# Binding a helical patch on NudI

An aspartate sits beside a leucine on a helix of the target, the Streptococcus nucleoside triphosphatase NudI. Around this pair lie other greasy side chains and exposed backbone, which an 87-residue minibinder meets with two helices and the loop between them.

Target sequence: MTYLSHFGVYGICIKDGKLLCVRKNRGPYKGRYDLPGGSQEPGESLLETLERELKEETGFELKVSSHNRIFDTFVKAKGEQETVHHIFAVYDIEINDVPIQKLASHLETGEMNDSKGVEWIDLDQLTPQNASPLILKLLDPHLKASYFLDWEILSEG

Starting binder: GYNRRVARRFQNALRAIRSGIMSDVRQREAFIERMIELLEEEIRRFDRGEDDDGDEGREEYRELWLRQLEELREELRLAREERRRQQ

Co-folded model of the target and the binder:
Amino acid sequence: MTYLSHFGVYGICIKDGKLLCVRKNRGPYKGRYDLPGGSQEPGESLLETLERELKEETGFELKVSSHNRIFDTFVKAKGEQETVHHIFAVYDIEINDVPIQKLASHLETGEMNDSKGVEWIDLDQLTPQNASPLILKLLDPHLKASYFLDWEILSEG
Amino acid sequence: GYNRRVARRFQNALRAIRSGIMSDVRQREAFIERMIELLEEEIRRFDRGEDDDGDEGREEYRELWLRQLEELREELRLAREERRRQQ
């Protein structure tokens, strides 16, 4: 049994009952909604990581952050050899009202990213079939850490 | 069918409300109010014969939706109480 560890920093931004999401375009969560965020670069604090990832993935600037909390889960995608121990640092966040659209568009040429774009998703439309393990854990905090050990990788439609 | 998707939608809404993901009580209250309006509209559409899955199980879905509506109304009352305590 092979384990990998992944630590990431993510933000919950809710406006008018909609969750700010990014859609993954590669990896084990391809095609699913996920929170903006990701792994730290060397020398970054948690909030520096979140600010950078938010801007890169969405074009929005971080305005307010609060309520840092940490939780984890184990994910083993069907047919994969590794089990990933995901550790999530999550903040409640507010963003600036005016998006910086230029930052989001400059990645379209020659650079790869792991998202399909920014979407505001109604909370009542998030399901086990369309959301990442992180979002599902937030929507059901009592889920066991092992709940995702046979995770289904969605095919690109 | 359609009736099952409606029930699932509002069960997902209740889950989100109860999860604490909407930490801002005013945002949570507004979301609940909107969900109540939408479910009441679905029940009216159902009672007019719109979007019918057929006759089988029709009353069971209506009963389920009425229970979900009562749960949403309870969550609204709790959210309003919480907001008043914060002010």

All structures and binding effects here come from computation rather than measurement. Each design is compared with its parent, the best design up to that point.

## The two helices

Binder A13 and A16, on helix 1, only graze the target, the first at D124 and the second at L123 and L139. Does A13E+A16Y affect binding?

It seems to: predicted binding weakens sharply, and no reliable pose emerges. An acid near target D124 may be repelled, and tyrosine may be too bulky for the space by the leucines.

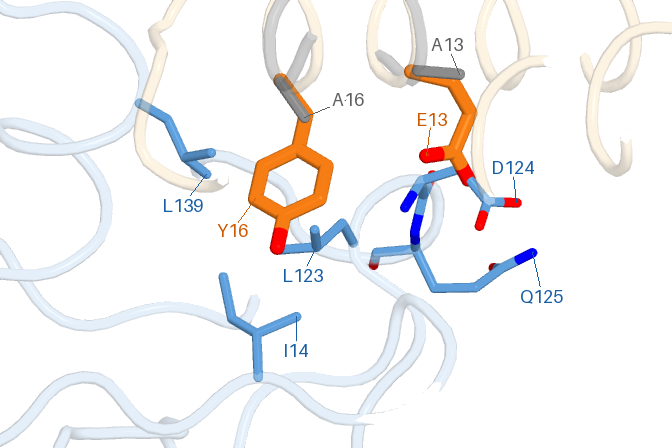
A13E+A16Y overlaid on the parent's pose near target L123, D124 and L139, with old side chains gray, new ones orange and target residues blue. Only one of the repeated predictions is pictured each time, with dashes for its possible hydrogen bonds; only those that persist from model to model count as bonds in the text.

On helix 2, binder Q27 hydrogen-bonds to the backbone of target I14, and F31 rests against target G17 and L123. What is the effect of Q27E+F31M?

Negative, and strongly so in the prediction. E27 touches I14 without the hydrogen bond, and M31 keeps L123 but loses G17. Binder G20 gains a backbone hydrogen bond to target R69, which apparently cannot compensate.

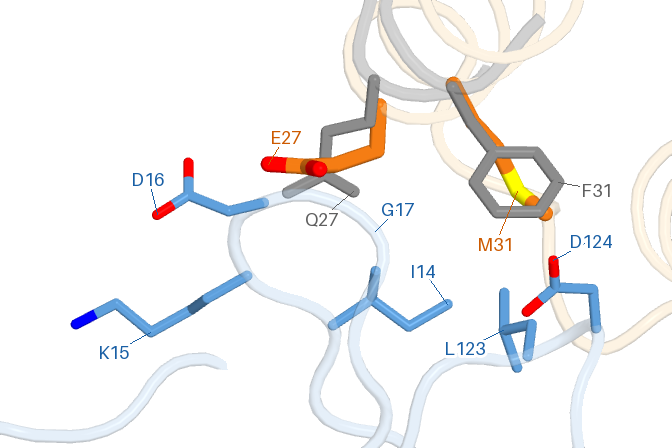
Q27E+F31M beside target I14, G17 and L123.

Binder S19, on helix 1, lies against target L139, while F31 covers target G17 and L123. How does S19Y+F31R change binding?

It badly erodes predicted binding, leaving the pose uncertain. Tyrosine may crowd L139, or arginine may bring a charge into a spot suited to a ring.

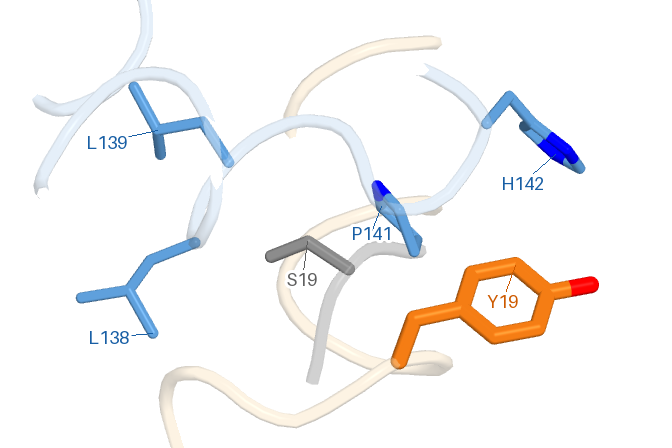
S19Y near target L138, L139, P141 and H142.

On helix 1, binder N12 touches target D124 and hydrogen-bonds to its backbone, and R15 leans on target L139. What does N12M+R15A do to binding?

It severely impairs modelled binding, and the binder cannot be placed with confidence. Methionine cannot replace the amide's hydrogen bond and alanine has little reach, so both changes plausibly cost something.

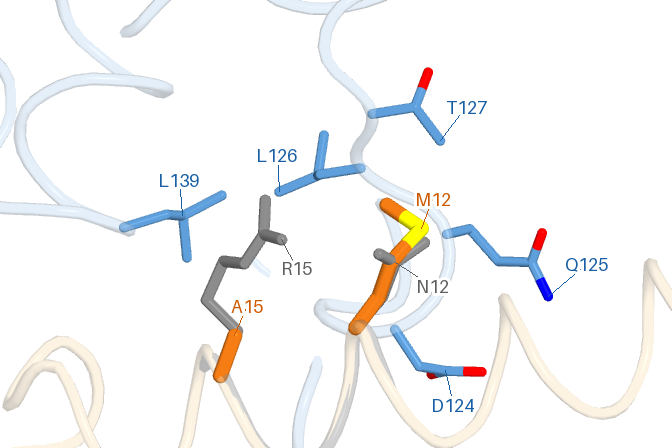
N12M+R15A overlaid on the parent's pose near target D124, L126 and L139.

Binder A16 skims target L123 and L139, while E41, on helix 2, has no lasting target contact. Would A16V+E41R make a stronger or weaker binder?

Stronger, by prediction, and this design becomes the parent. V16 packs against both leucines, although binder I21 loses target L123. Valine may fill a small gap, but R41, which still makes no steady contact, could also contribute by offsetting the acidic site's charge from a distance.

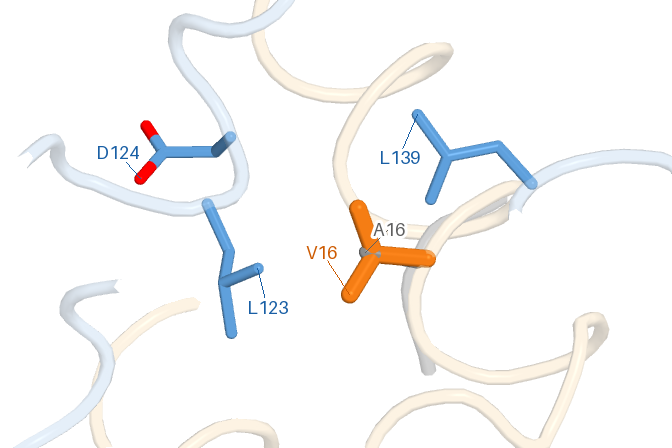
A16V beside target L123, D124 and L139.

Binder Q11, on helix 1, makes no steady contact, and F31 sits on target G17 and L123. Does Q11E+F31Y affect binding?

It seems to: predicted binding improves, and both changes pass into the new parent. E11 stays off the target, and Y31 keeps G17 but gives up L123. Binder I21 regains L123, while binder M35 slips from target D124. These shifts do not clearly explain the gain.

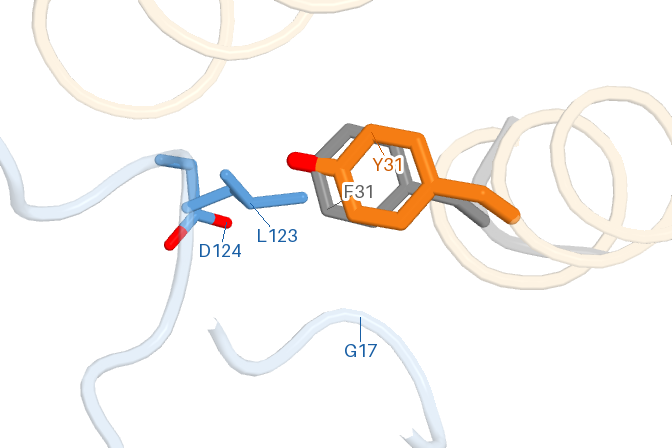
F31Y beside target G17, L123 and D124.

## The loop and its flanking helices

Binder V16 now packs against target L123, and S23, in the loop, hydrogen-bonds to D92 on a target strand. What is the effect of V16I+S23R?

Negative, with a large predicted loss. Binder I16 reaches target L123 and D124, and R23 forms a salt bridge with D92 while touching and hydrogen-bonding to target H67. Yet binder I21 loses L123, so the larger side chains may be displacing the loop.

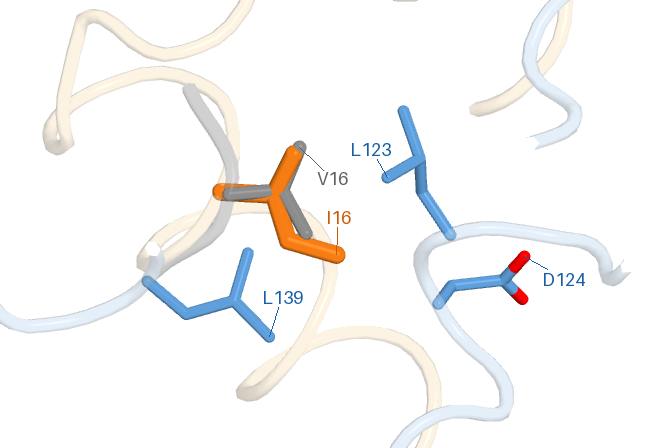
V16I beside target L123, D124 and L139.

The parent still has V16 against target L123 and S23 bonded to target D92. How does V16A+S23T change binding?

It leaves predicted binding about as it is, so the parent stays. A16 only brushes L123 and L139, T23 preserves the hydrogen bond, and binder I21 picks up target I14. Threonine's hydroxyl seems able to do the job of serine's.

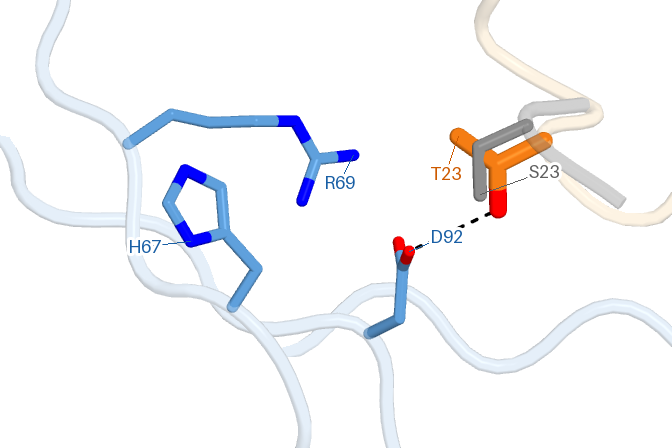
S23T near target H67, R69 and D92.

Binder V16 touches target L123, whereas F46, on helix 2, has no regular contact with the target. What does V16A+F46L do to binding?

It leaves modelled binding essentially unchanged and is not kept. L46 makes no steady contact, A16 sits lightly by the leucines, and binder I21 again gains target I14. Valine's extra packing appears dispensable in this parent.

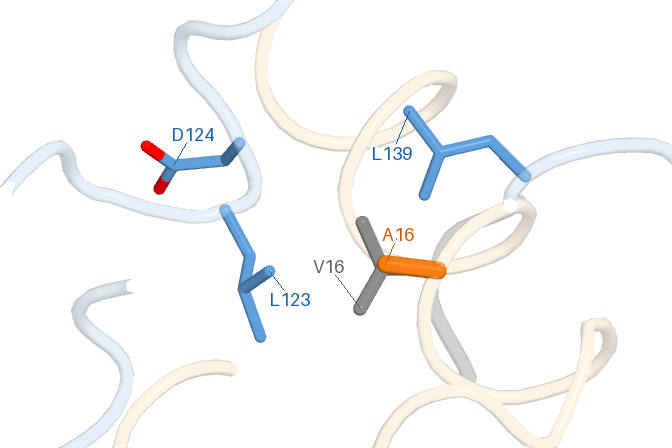
V16A beside target L123, D124 and L139.

Binder S23 hydrogen-bonds to target D92, and M35, on helix 2, scarcely reaches target D124. Would S23T+M35K make a stronger or weaker binder?

Neither: the prediction is comparable to the parent's, and the parent stays. T23 keeps D92 and touches target H67. K35 forms salt bridges with target D122 and D124, and binder Y31 hydrogen-bonds to D122 and the backbone of D124. The contacts do not explain why this attractive chemistry brings no net gain.

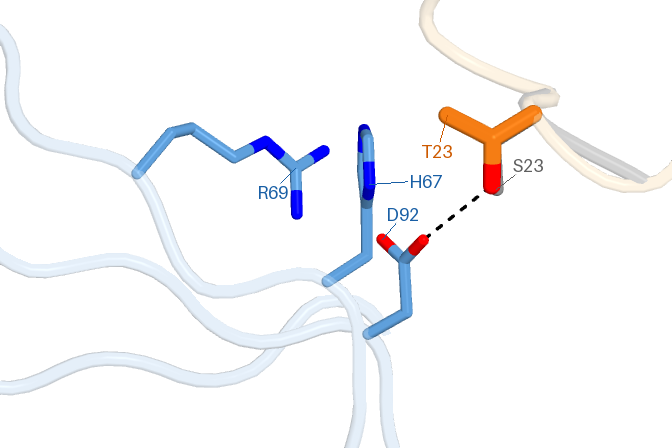
S23T near target H67, R69 and D92.

## The hydrophobic patch and the backbone beside it

Binder V16 rests on target L123, and Q27 bonds to the backbone of target I14. Does V16M+Q27L affect binding?

It seems to: predicted binding weakens greatly. M16 packs on target L123 and L139, while L27 touches I14 but cannot hydrogen-bond through its side chain. The lost bond is a likely cost, and methionine may also be too long.

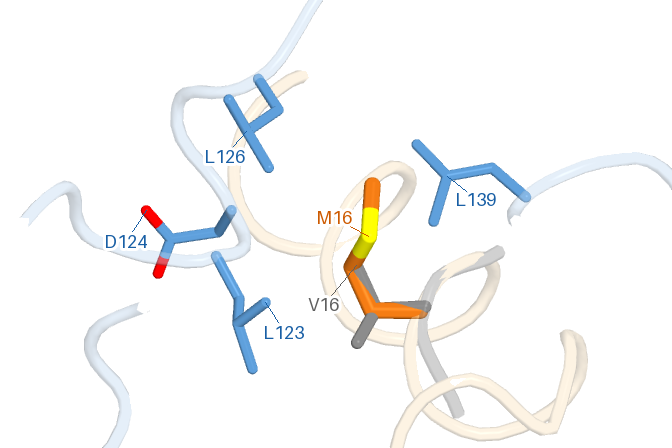
V16M beside target L123, D124, L126 and L139.

Binder R9, on helix 1, lies against target D124 in a salt bridge, and loop residue I21 nestles among target I12, L123 and L139. What is the effect of R9A+I21Y?

Negative: predicted binding falls steeply, with no dependable pose. Alanine gives up the charge pair, and tyrosine may not fit where isoleucine does.

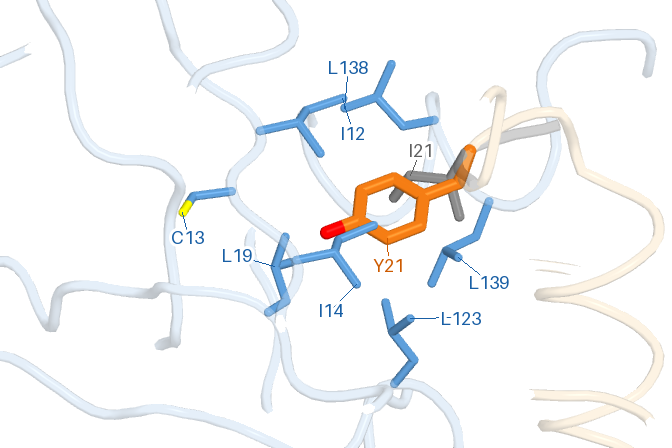
I21Y overlaid on the parent's pose among target I12, I14, L123 and L139.

Binder S19 touches target L139, and Q27 holds the backbone of target I14. How does S19W+Q27I change binding?

It erodes predicted binding heavily, and the model settles on no clear pose. Tryptophan may crowd position 19, as suspected for tyrosine, while isoleucine removes the hydrogen-bonding amide at 27.

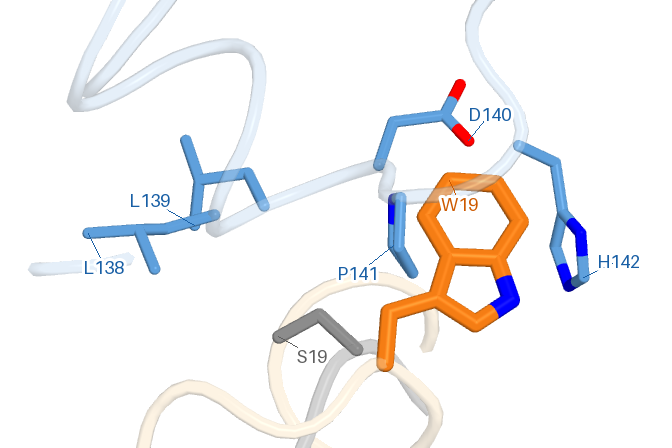
S19W near target L138, L139, P141 and H142.

Binder I21 packs among target I12, L123 and L139, and Y31 lies on target G17. What does I21R+Y31F do to binding?

It greatly impairs predicted binding and leaves the placement unresolved. Phenylalanine served at 31 in earlier parents, so the likelier cause is arginine's charge in a hydrophobic patch.

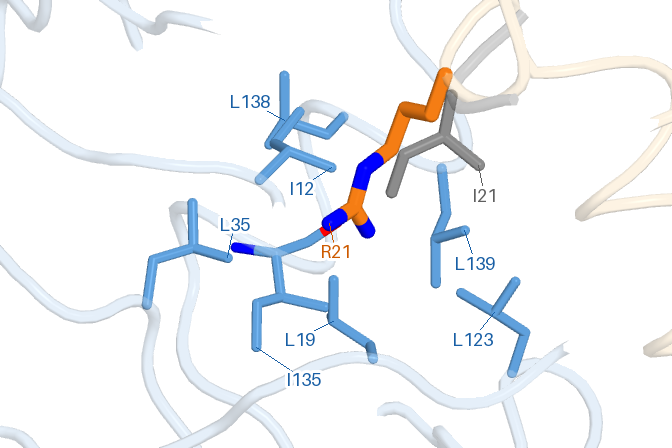
I21R overlaid on the parent's pose among target I12, L123, L138 and L139.

## Around target D124

Binder N12 and Q27 hydrogen-bond to the backbone of target D124 and I14, respectively. Would N12H+Q27K make a stronger or weaker binder?

Much weaker, in the prediction. K27 retains a bond to the I14 backbone, but H12 loses its bond and only skims target D124, L126 and T127. Binder R9 also stops packing against D124. This points toward position 12, though lysine may be an imperfect substitute at 27.

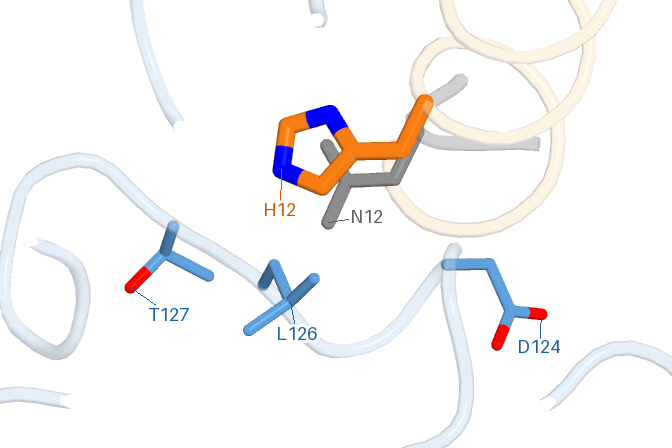
N12H near target D124, L126 and T127.

Binder R9 pairs with the charge of target D124, while N12 bonds to its backbone. Does R9E+N12E affect binding?

It seems to: predicted binding weakens drastically, with no trustworthy pose. Acids in place of both partners probably repel the aspartate.

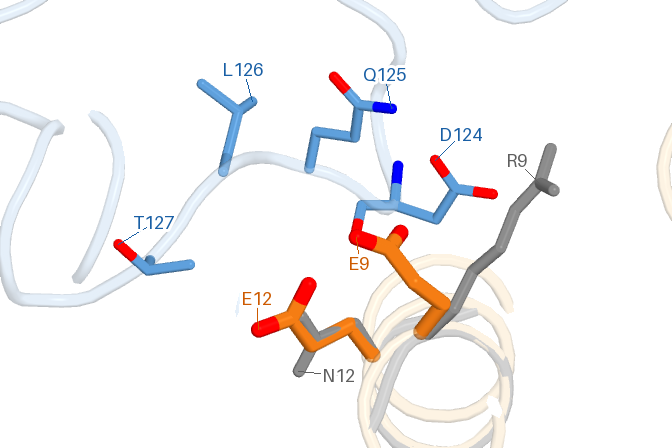
R9E+N12E overlaid on the parent's pose near target D124, Q125, L126 and T127.

Binder V16 packs on target L123, and M35 only grazes target D124. What is the effect of V16A+M35K?

Positive, by prediction, and this design becomes the parent. A16 still packs on L123, and K35 forms salt bridges with target D122 and D124. Binder Y31 hydrogen-bonds to D122 and the D124 backbone. This network is a plausible source of the gain, but it also appeared in S23T+M35K without benefit, so its value may depend on the accompanying change.

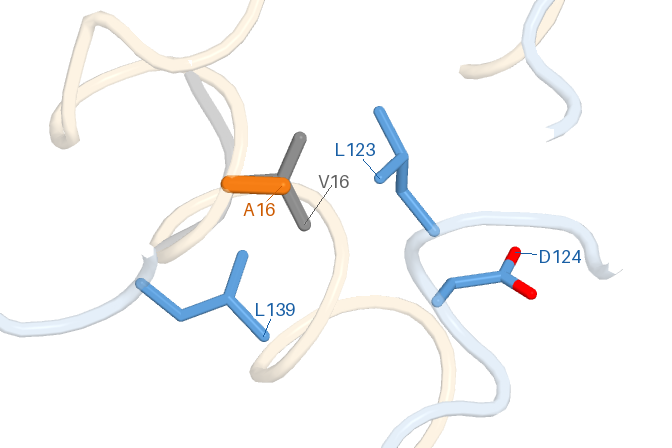
V16A beside target L123, D124 and L139.

Binder N12 bonds to the backbone of target D124, and I21 sits among target I12, L123 and L139. How does N12D+I21Y change binding?

It erodes predicted binding severely, and no convincing pose remains. Aspartate has asparagine's shape but lacks its hydrogen-bond donor and faces another acid. Tyrosine may again be too large for position 21.

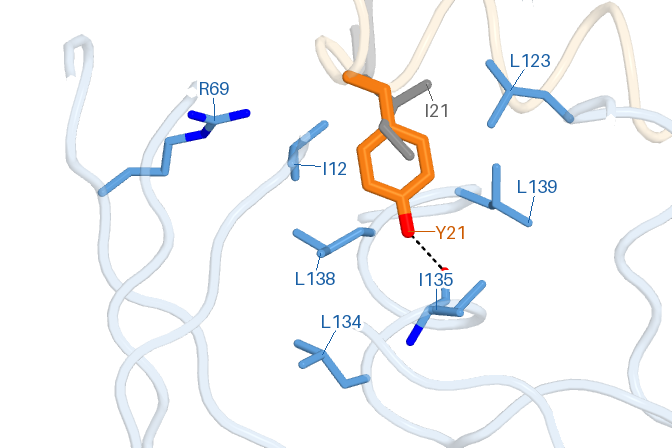
I21Y among target I12, L123, L138 and L139.

## What the target wants

The best design is the one produced by V16A+M35K. With position 16 back to alanine, it differs from the start by Q11E+F31Y+M35K+E41R. It has a confidently modelled interface and is predicted to bind far better than the starting binder.

Final binder: GYNRRVARRFENALRAIRSGIMSDVRQREAYIERKIELLEREIRRFDRGEDDDGDEGREEYRELWLRQLEELREELRLAREERRRQQ

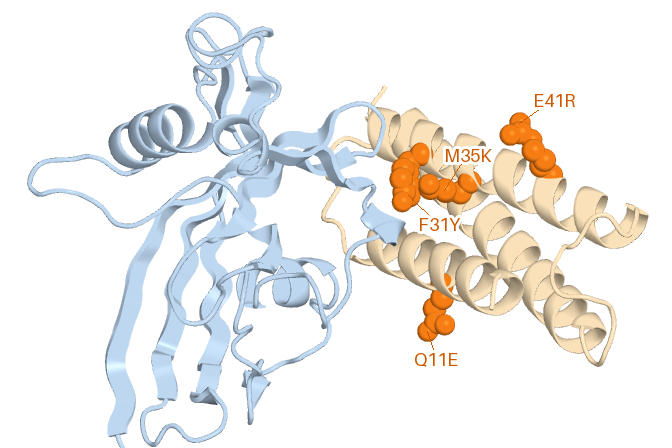
The final complex, with the target pale blue, the binder pale orange and side chains that differ from the start shown as orange spheres.

Because the changes came in pairs, each position's preferences are inferences. Around target D122 and D124, the predictions favor positive charges and hydrogen-bond donors: binder R9 and K35 for salt bridges, N12 for the D124 backbone, and Y31 to bond with both aspartates while covering target G17.

On the hydrophobic patch of target I12, L123 and L139, they favor modest size: isoleucine at binder position 21, alanine or valine at 16, and serine at 19. Binder M22 adds packing on target L123, and R15 lies on L139 while bonding to the backbone of target L126. At the edges, they favor glutamine at binder position 27 for the target I14 backbone, and serine or threonine at 23 for target D92.

The predictions argue against acids at binder positions 9, 12 and 13, large rings at 16, 19 and 21, arginine at 21, 23 or 31, and replacing the amides of N12 and Q27. They favor a snug fit that preserves the backbone hydrogen bonds over simply adding contacts.